Substitutions in a minibinder modelled against a cupin domain protein

The target is a cupin domain-containing protein from Pseudomonadota, possibly a single domain of it, and the binder is a 66-residue minibinder.

Target sequence: MTDNNKPLRFATFRHADADPAAGIPIMEMTPLSDVAMEGAMQLTAAGVESGHENRLLFSGGGFSLLYAWFKSGYPLPRHTHNCDCLYYITGGSVLMGNDELHAGDGFFVGEDVPYTYVAGARGVEILEFRASERFDIKVLADNPQFWARALQTVADKQTTWADEPRPGANNQE

Starting design: MKEIREKITKWLRAAKIFFEVYIENYNIDKERLIKLLERKQKKYAPFMSPELNKEFDEFIEKIEKR

In silico complex, binder last:
Amino acid sequence: MTDNNKPLRFATFRHADADPAAGIPIMEMTPLSDVAMEGAMQLTAAGVESGHENRLLFSGGGFSLLYAWFKSGYPLPRHTHNCDCLYYITGGSVLMGNDELHAGDGFFVGEDVPYTYVAGARGVEILEFRASERFDIKVLADNPQFWARALQTVADKQTTWADEPRPGANNQE
Amino acid sequence: MKEIREKITKWLRAAKIFFEVYIENYNIDKERLIKLLERKQKKYAPFMSPELNKEFDEFIEKIEKR
Repeated sequence: MTDNNKPLRFATFRHADADPAAGIPIMEMTPLSDVAMEGAMQLTAAGVESGHENRLLFSGGGFSLLYAWFKSGYPLPRHTHNCDCLYYITGGSVLMGNDELHAGDGFFVGEDVPYTYVAGARGVEILEFRASERFDIKVLADNPQFWARALQTVADKQTTWADEPRPGANNQE
Repeated sequence: MKEIREKITKWLRAAKIFFEVYIENYNIDKERLIKLLERKQKKYAPFMSPELNKEFDEFIEKIEKR
């Protein structure tokens, strides 16, 4: 299909075909600081992985599309990506500074612009579109205070996250 | 002394879980993880049992080989 150096001309993809256990294979993590690596290790051991789901929906033709579900309160560290990113919310909401963005809304984050957000009370389902088939993440959370708060959040939330419904499921009523 | 050994043991367990989750999915920087492990191992060598020290060596080798 696109495996032989010919330009991609046509493709379809299905949400159900993307493997959530595969993570984000097109994302390369820039080396973490010692503080961030130790923080990420502690969050992982505490169960932070139950607080989100990622699916690579498509990568090809110079573009990529990711699906992310961040459950309520998920502690997303501040970070950058090495390409322009366009986000579209399909369920729940995002708290971005003083704004709350809902399904149908979105935002743009340029190459190397630091950002984060907080998933709303029902969590958020969001699409991430990039005009690149691969990209990086550079985690900028280099202070222990962020990681300590994040660890407390995971400790408080991880059992609730296990049974948390997708926010998009409620939009069909 | 006993408390220090328990903390180092829990820390190594956290590192193993992180490796299993992240190396398979995100192309983690193995060199930085190994350096962190080696620094912890060296710093706490006087407090570690031979069994715990061997566990560090084995995990570092596993990371090097993938």

The starting design meets the target with two helices and their connecting loop. From the binder's first helix, W11, A14, A15, I17, F18, V21 and Y22 lie mainly along the target helix bearing E38, A40, M41, T44 and A45. The loop runs beside target residues A22 to P31. From the second helix, R32 and R39 pair with target D34, and K40 with target E38.

All structures and outcomes here come from computational prediction, not experiment. Each trial modifies the template, meaning the best design so far, and is compared with it.

Trial 1. I17T alters a first-helix residue that rests on target T44 and A45. In silico, it should lower affinity, and the template is kept. The variant cannot be placed reliably, so its contacts are unknown. Threonine, smaller and more polar, may cover this shallow patch less well.

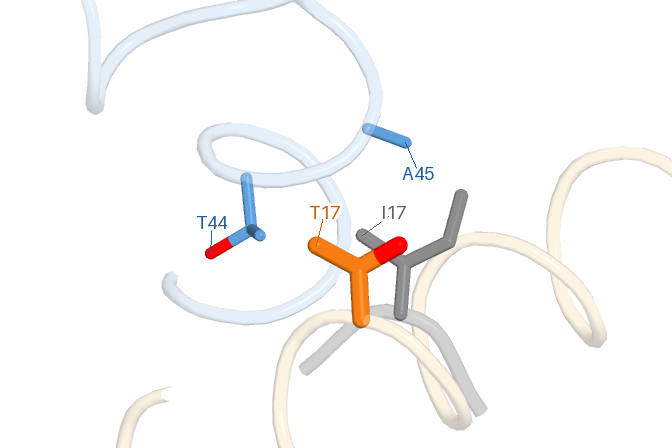
Binder I17T near target T44 and A45, with the old side chain gray, the new one orange and target residues blue. The close-ups each come from a single predicted structure, whose polar contacts are dashed; a bond that most other predictions lack is treated as absent in the text.

Trial 2. N25R changes a loop residue lying against target A22 and G23, while L36F changes a second-helix residue touching target M37. Introducing both increases predicted affinity, and this variant becomes the template. Binder R25 hydrogen-bonds to the backbone of target A21, and binder F36 spreads across target D34, M37, E38 and M41. The ring plausibly buries more surface, but the gain cannot be divided between the substitutions.

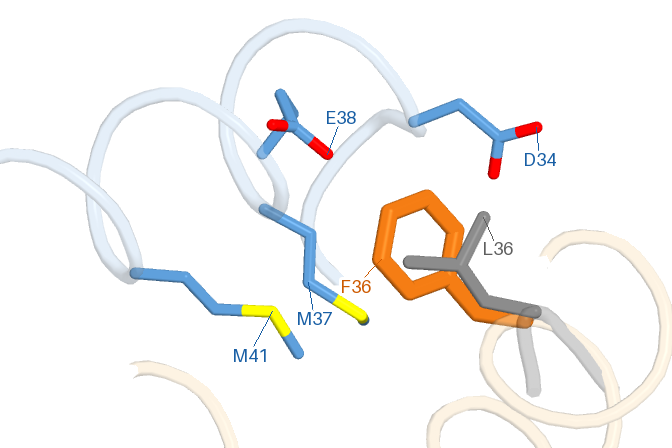
Binder L36F with target D34, M37, E38 and M41.

Trial 3. F18Y adds a hydroxyl to the first-helix ring that sits on target A40 and M41. It would seem to leave predicted affinity higher, and it is carried forward. The tyrosine keeps the same partners, while binder R25 gains a salt bridge to target E49 and a backbone hydrogen bond with target I24. No hydrogen bond from the hydroxyl appears, so the benefit may be indirect.

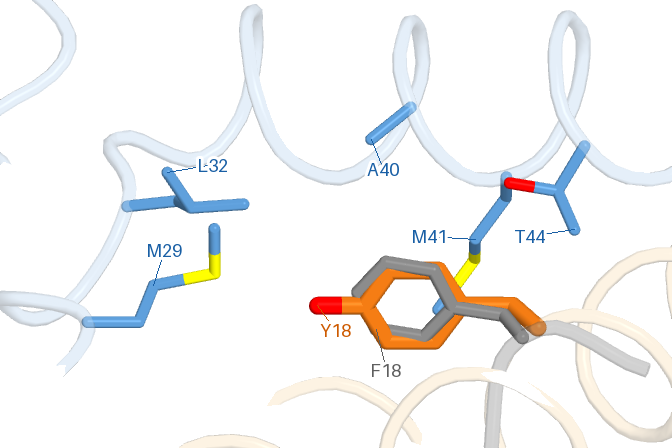
Binder F18Y with target M29, L32, A40, M41 and T44.

Trial 4. A14V and V21S both fall in the first helix, where A14 grazes target M41, Q42 and A45, and V21 contacts target T44 and E49. As a result of the pair, computed affinity decreases sharply, and the template stands. No dependable binding arrangement emerges. Valine might crowd the former site, or serine leave the latter underfilled.

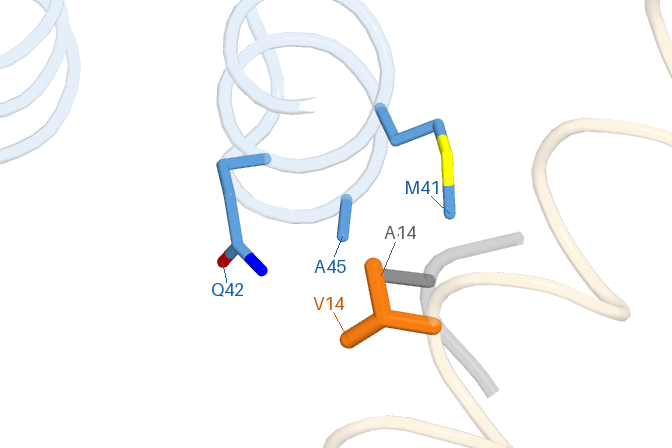
Binder A14V beside target M41, Q42 and A45.

Trial 5. Y26P replaces a loop tyrosine that leans on target I24 and M27. The substitution is predicted to destabilize binding and is set aside. Proline touches only target P25. Binder Y18 and Y22 gain packing on the target helix, but binder Y22 leaves target M29, binder N27 leaves target E28, and binder R25 loses its backbone hydrogen bond. With its neighbours unchanged, proline appears to unsettle the loop.

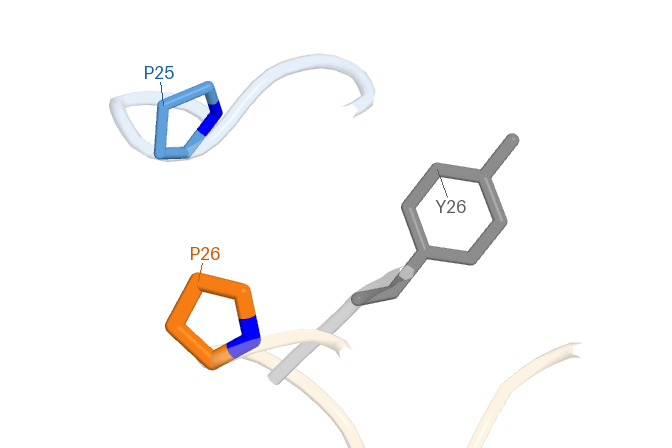
Binder Y26P near target P25, with the old binder laid onto the new pose.

Trial 6. N27G removes the loop side chain that contacts target E28. In silico, this should lower affinity, so the template remains. Glycine finds no lasting partner. Binder R25 picks up target A22 but loses its backbone bond to target I24, and binder D29 parts from target P31. In this loop sequence, the added flexibility seemingly costs more contact than it creates.

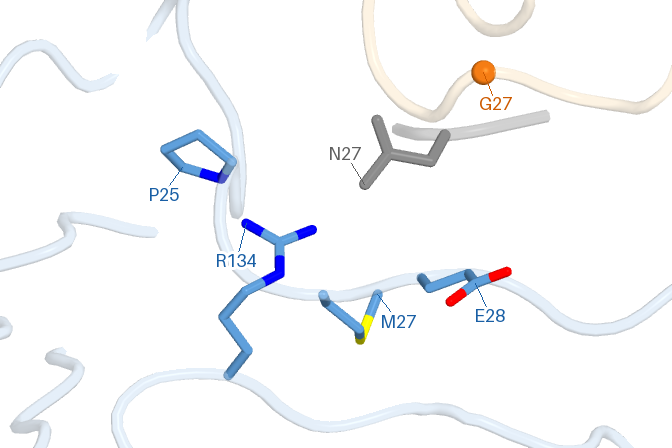
Binder N27G with target P25, M27, E28 and R134.

Trial 7. R32K alters a second-helix arginine that touches target P31 and M37, hydrogen-bonds to the backbone of target L32 and forms a salt bridge with target D34. Introducing it decreases predicted affinity, and arginine stays. Lysine retains only the contact with P31. Charge alone seems insufficient, probably because arginine's broad guanidinium group can engage backbone and carboxylate together.

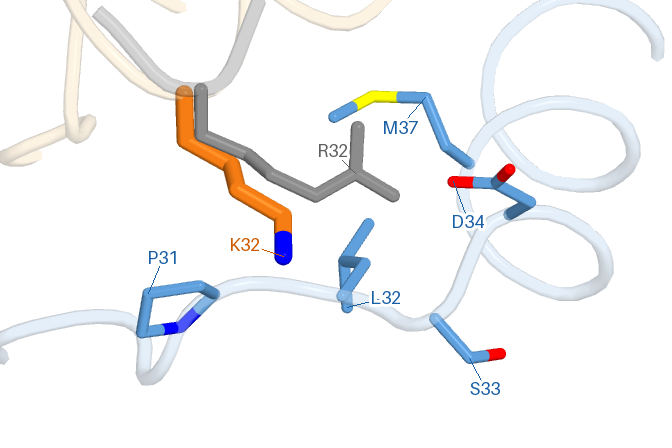
Binder R32K with target P31, L32, S33, D34 and M37.

Trial 8. W11H and V21R change the first helix, where W11 hydrogen-bonds to target E38 and covers E38 and M41, and V21 meets target T44 and E49. The pair would seem to leave predicted affinity far lower and is discarded. The modelled complex is too uncertain to interpret. Histidine offers less nonpolar surface and arginine may be too bulky, but neither is tested alone.

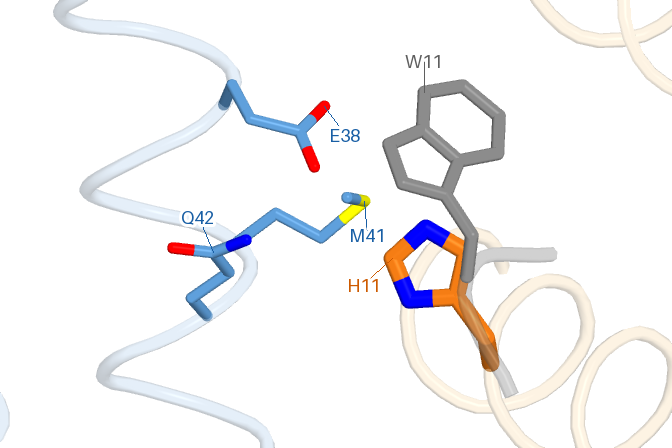
Binder W11H near target E38, M41 and Q42.

Trial 9. R25S shortens the loop residue that touches target G23, shares a backbone hydrogen bond with target I24 and pairs with target E49. As a result, expected affinity falls steeply, and the template is unchanged. Serine preserves the backbone bond but not the salt bridge. Binder Y22 now hydrogen-bonds to E49, while binder N27 loses target E28. The long, positive side chain therefore appears important.

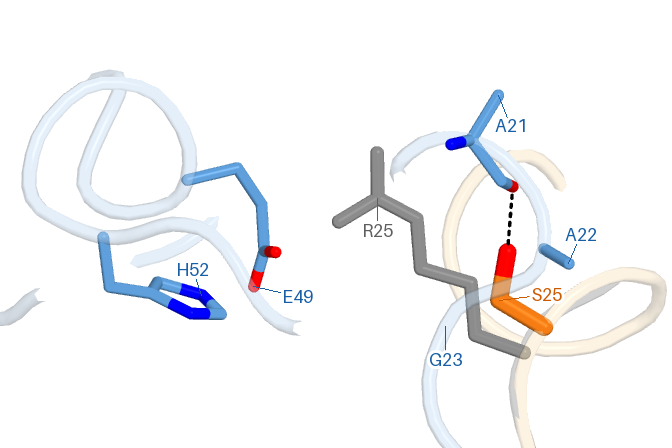
Binder R25S with target A21, A22, G23, E49 and H52.

Trial 10. Y22K replaces a first-helix ring lying on target M29, and E24M a loop residue that only brushes target A22. Together they are predicted to weaken binding, and neither is adopted. Binder K22 forms a salt bridge with target E49, binder M24 merely skims target A21 and A22, and binder Y18 gains target M37. The new ion pair may not repay the lost aromatic packing, although M24 could also contribute.

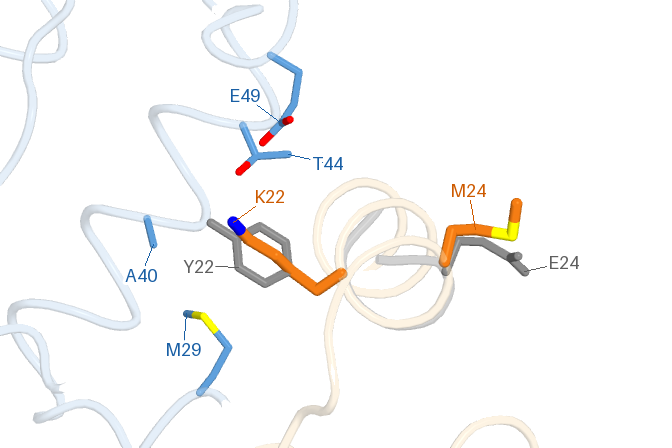
Binder Y22K and E24M, with target M29, A40, T44 and E49.

Trial 11. N27A puts a methyl group in place of the loop asparagine side chain touching target E28. In silico, affinity should drop substantially, so the template is retained. Alanine trades that contact for a backbone hydrogen bond with target M29. These contacts do not explain so large a loss.

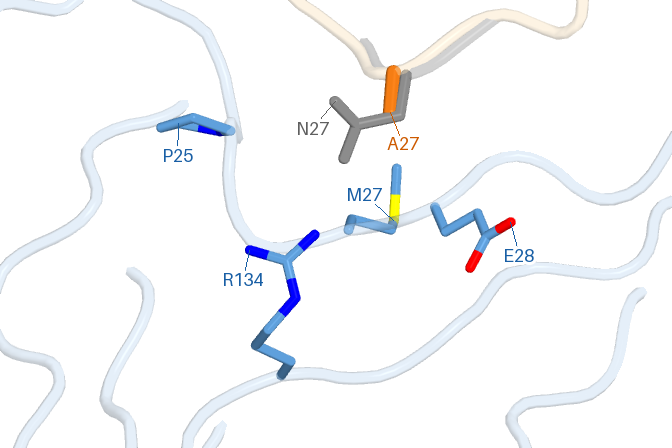
Binder N27A with target P25, M27, E28 and R134.

Trial 12. R32T returns to the second-helix arginine that engages target P31, L32, D34 and M37. Introducing threonine decreases modelled affinity, and the template persists. As with lysine, only the P31 contact survives, which suggests that both the reach and the head group of arginine matter.

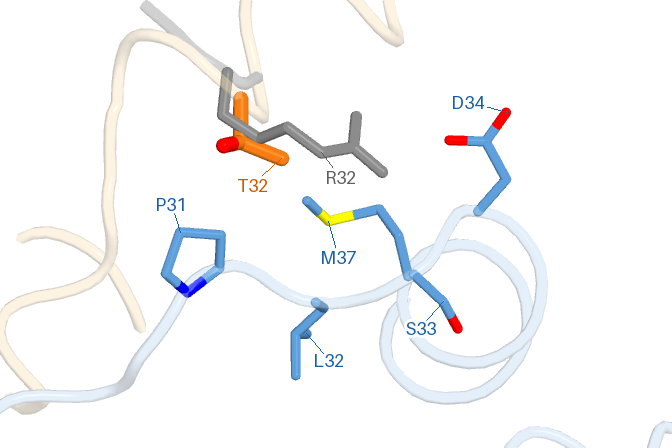
Binder R32T with target P31, L32, S33, D34 and M37.

Trial 13. Y18S removes the first-helix ring resting on target A40 and M41. It would seem to leave predicted affinity much lower, and tyrosine is kept. Serine touches target M41 and T44, while binder F19 and Y22 close in on M41 and A40 respectively. Binder A15 and I17, however, lose their hold on the target helix. The large ring probably determines how the helices seat against each other.

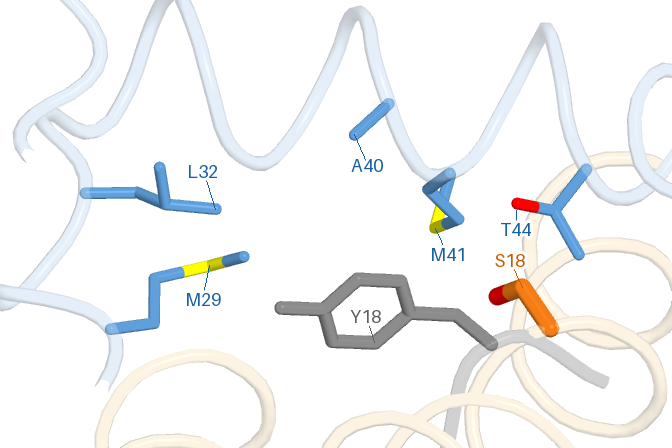
Binder Y18S with target M29, L32, A40, M41 and T44.

Trial 14. I17R places a charge in the first helix against target T44 and A45, and R25E reverses the charge of the loop residue paired with target E49. With both, computed affinity decreases greatly, and the template stays. No credible placement results. Repulsion from E49 and disrupted nonpolar packing are both plausible causes.

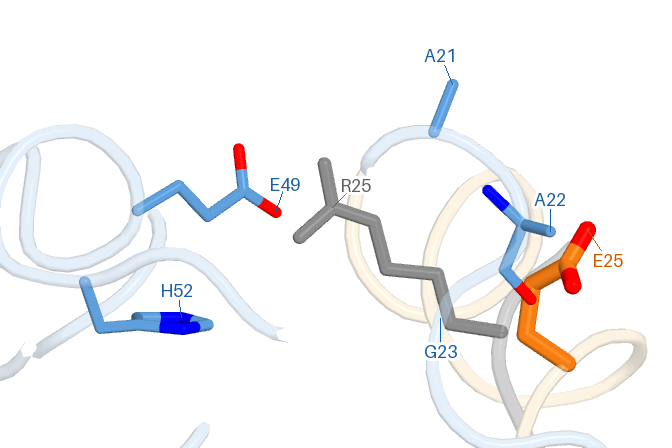
Binder R25E with target A21, A22, G23, E49 and H52.

Trial 15. Y26P and N27G are combined, replacing the loop residues that contact target I24 and M27, and target E28, respectively. The pair is predicted to stabilize binding and gives the new template, although each alone was unfavorable. Binder P26 lies against target P25 and E28 and makes a backbone hydrogen bond with target M29, while binder G27 lightly touches E28 and M29. Binder I28 also reaches M29, and binder Y22 hydrogen-bonds to target E49. In exchange, binder R25 releases target G23 and I24, and binder D29 releases target P31. Glycine may permit the backbone turn that proline needs to lie along the target strand.

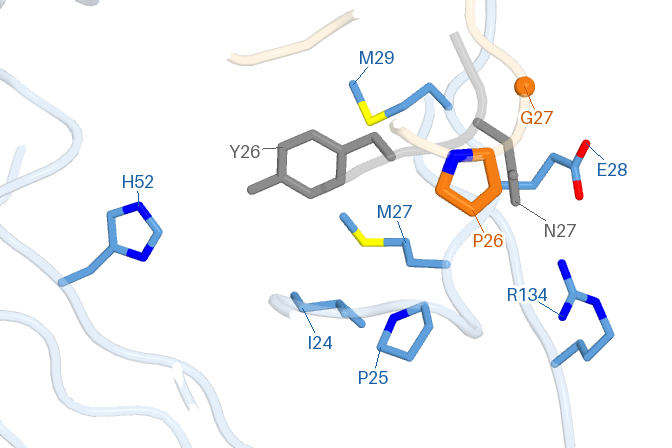
Binder Y26P and N27G with target I24, P25, M27, E28, M29, H52 and R134.

Trial 16. Y18F removes the hydroxyl from the first-helix ring on target A40 and M41, while R32K replaces the second-helix arginine engaging target L32, D34 and M37. In silico, the pair should lower affinity considerably, and it is dropped. Binder F18 adds contacts with target M37 and T44. Binder K32 touches target P31 and keeps the backbone bond to L32, but loses D34 and M37. Earlier trials favored tyrosine and arginine individually, so both substitutions probably contribute.

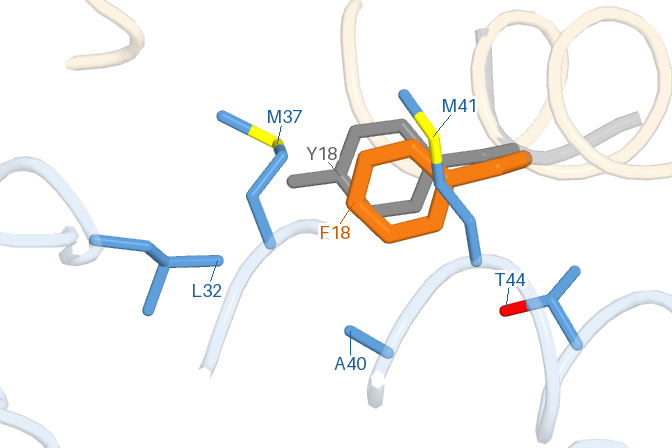
Binder Y18F with target L32, M37, A40, M41 and T44.

Trial 17. T9I changes a first-helix residue with no persistent target contact. Introducing it leaves predicted affinity essentially unchanged, and the template is kept. Isoleucine likewise stays clear of the target, which presumably explains the indifference.

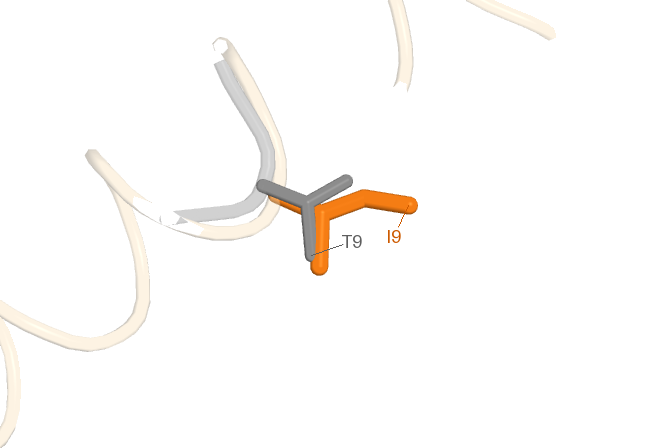
Binder T9I, with no target residue close enough to be drawn.

Trial 18. Y18E exchanges the first-helix ring on target A40 and M41 for a carboxylate, and R39A removes a second-helix salt bridge to target D34. These would seem to leave expected affinity far lower, and neither is retained. The binder's position becomes uncertain. A charge on a nonpolar patch and a missing ion pair could each be costly.

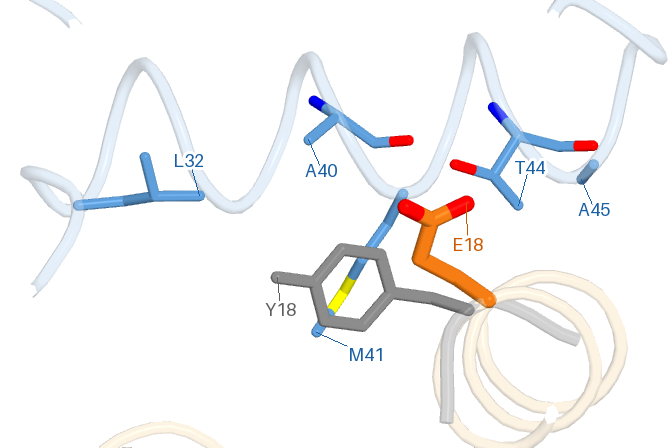
Binder Y18E near target L32, A40, M41, T44 and A45, with the variant laid onto the earlier design's pose.

Trial 19. I28F changes the loop residue in contact with target M29. As a result, predicted affinity increases, and the substitution enters the template. Phenylalanine keeps that contact, and binder R25 now touches M29 as well. Aromatic rings often pack well against methionine, and this one may enclose it more fully.

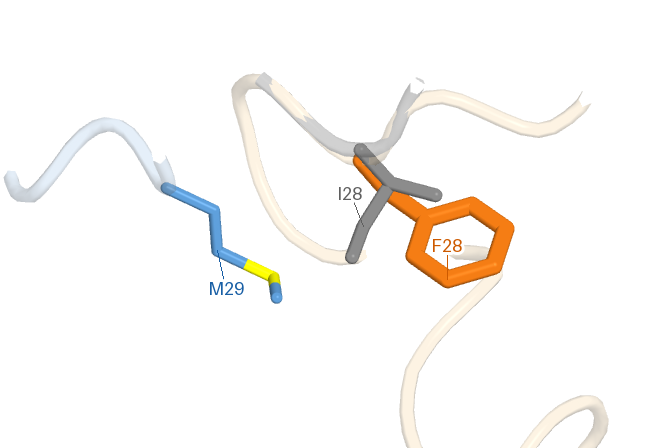
Binder I28F beside target M29.

The best design overall is that of trial 19, carrying F18Y, N25R, Y26P, N27G, I28F and L36F. It is predicted to bind far better than the starting design, and its interface is modelled with confidence.

Final design: MKEIREKITKWLRAAKIYFEVYIERPGFDKERLIKFLERKQKKYAPFMSPELNKEFDEFIEKIEKR

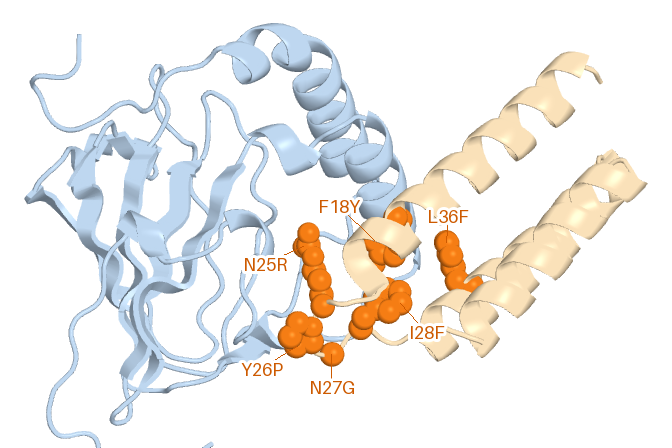
The whole final complex, with the target pale blue, the binder pale orange and the side chains that differ from the start as orange spheres.

The predictions favor a binder that covers the target's exposed methionines with large, mostly aromatic side chains. Binder W11, Y18 and F36 gather around target M41, with F36 also reaching M37, while binder Y22 and F28 meet target M29. Compact nonpolar residues, binder I17 and V21, suit the surface around target T44. Of these positions, only 17, 18 and 28 were varied alone.

Around this core, the predictions favor positive side chains facing the target's acids: binder R25 for E49, R32 and R39 for D34, and K40 for E38. The evidence is most direct for the arginines at 25 and 32, whereas K40 was never varied. In the binder loop, proline at 26 and glycine at 27 are favored as a pair, laying the backbone against target M29.

The changes to avoid, on these predictions, are introducing either half of that pair alone, alanine at binder position 27, threonine at 17, a small polar residue at 18, and shortening the arginine at 25 or 32, even to lysine in the latter case.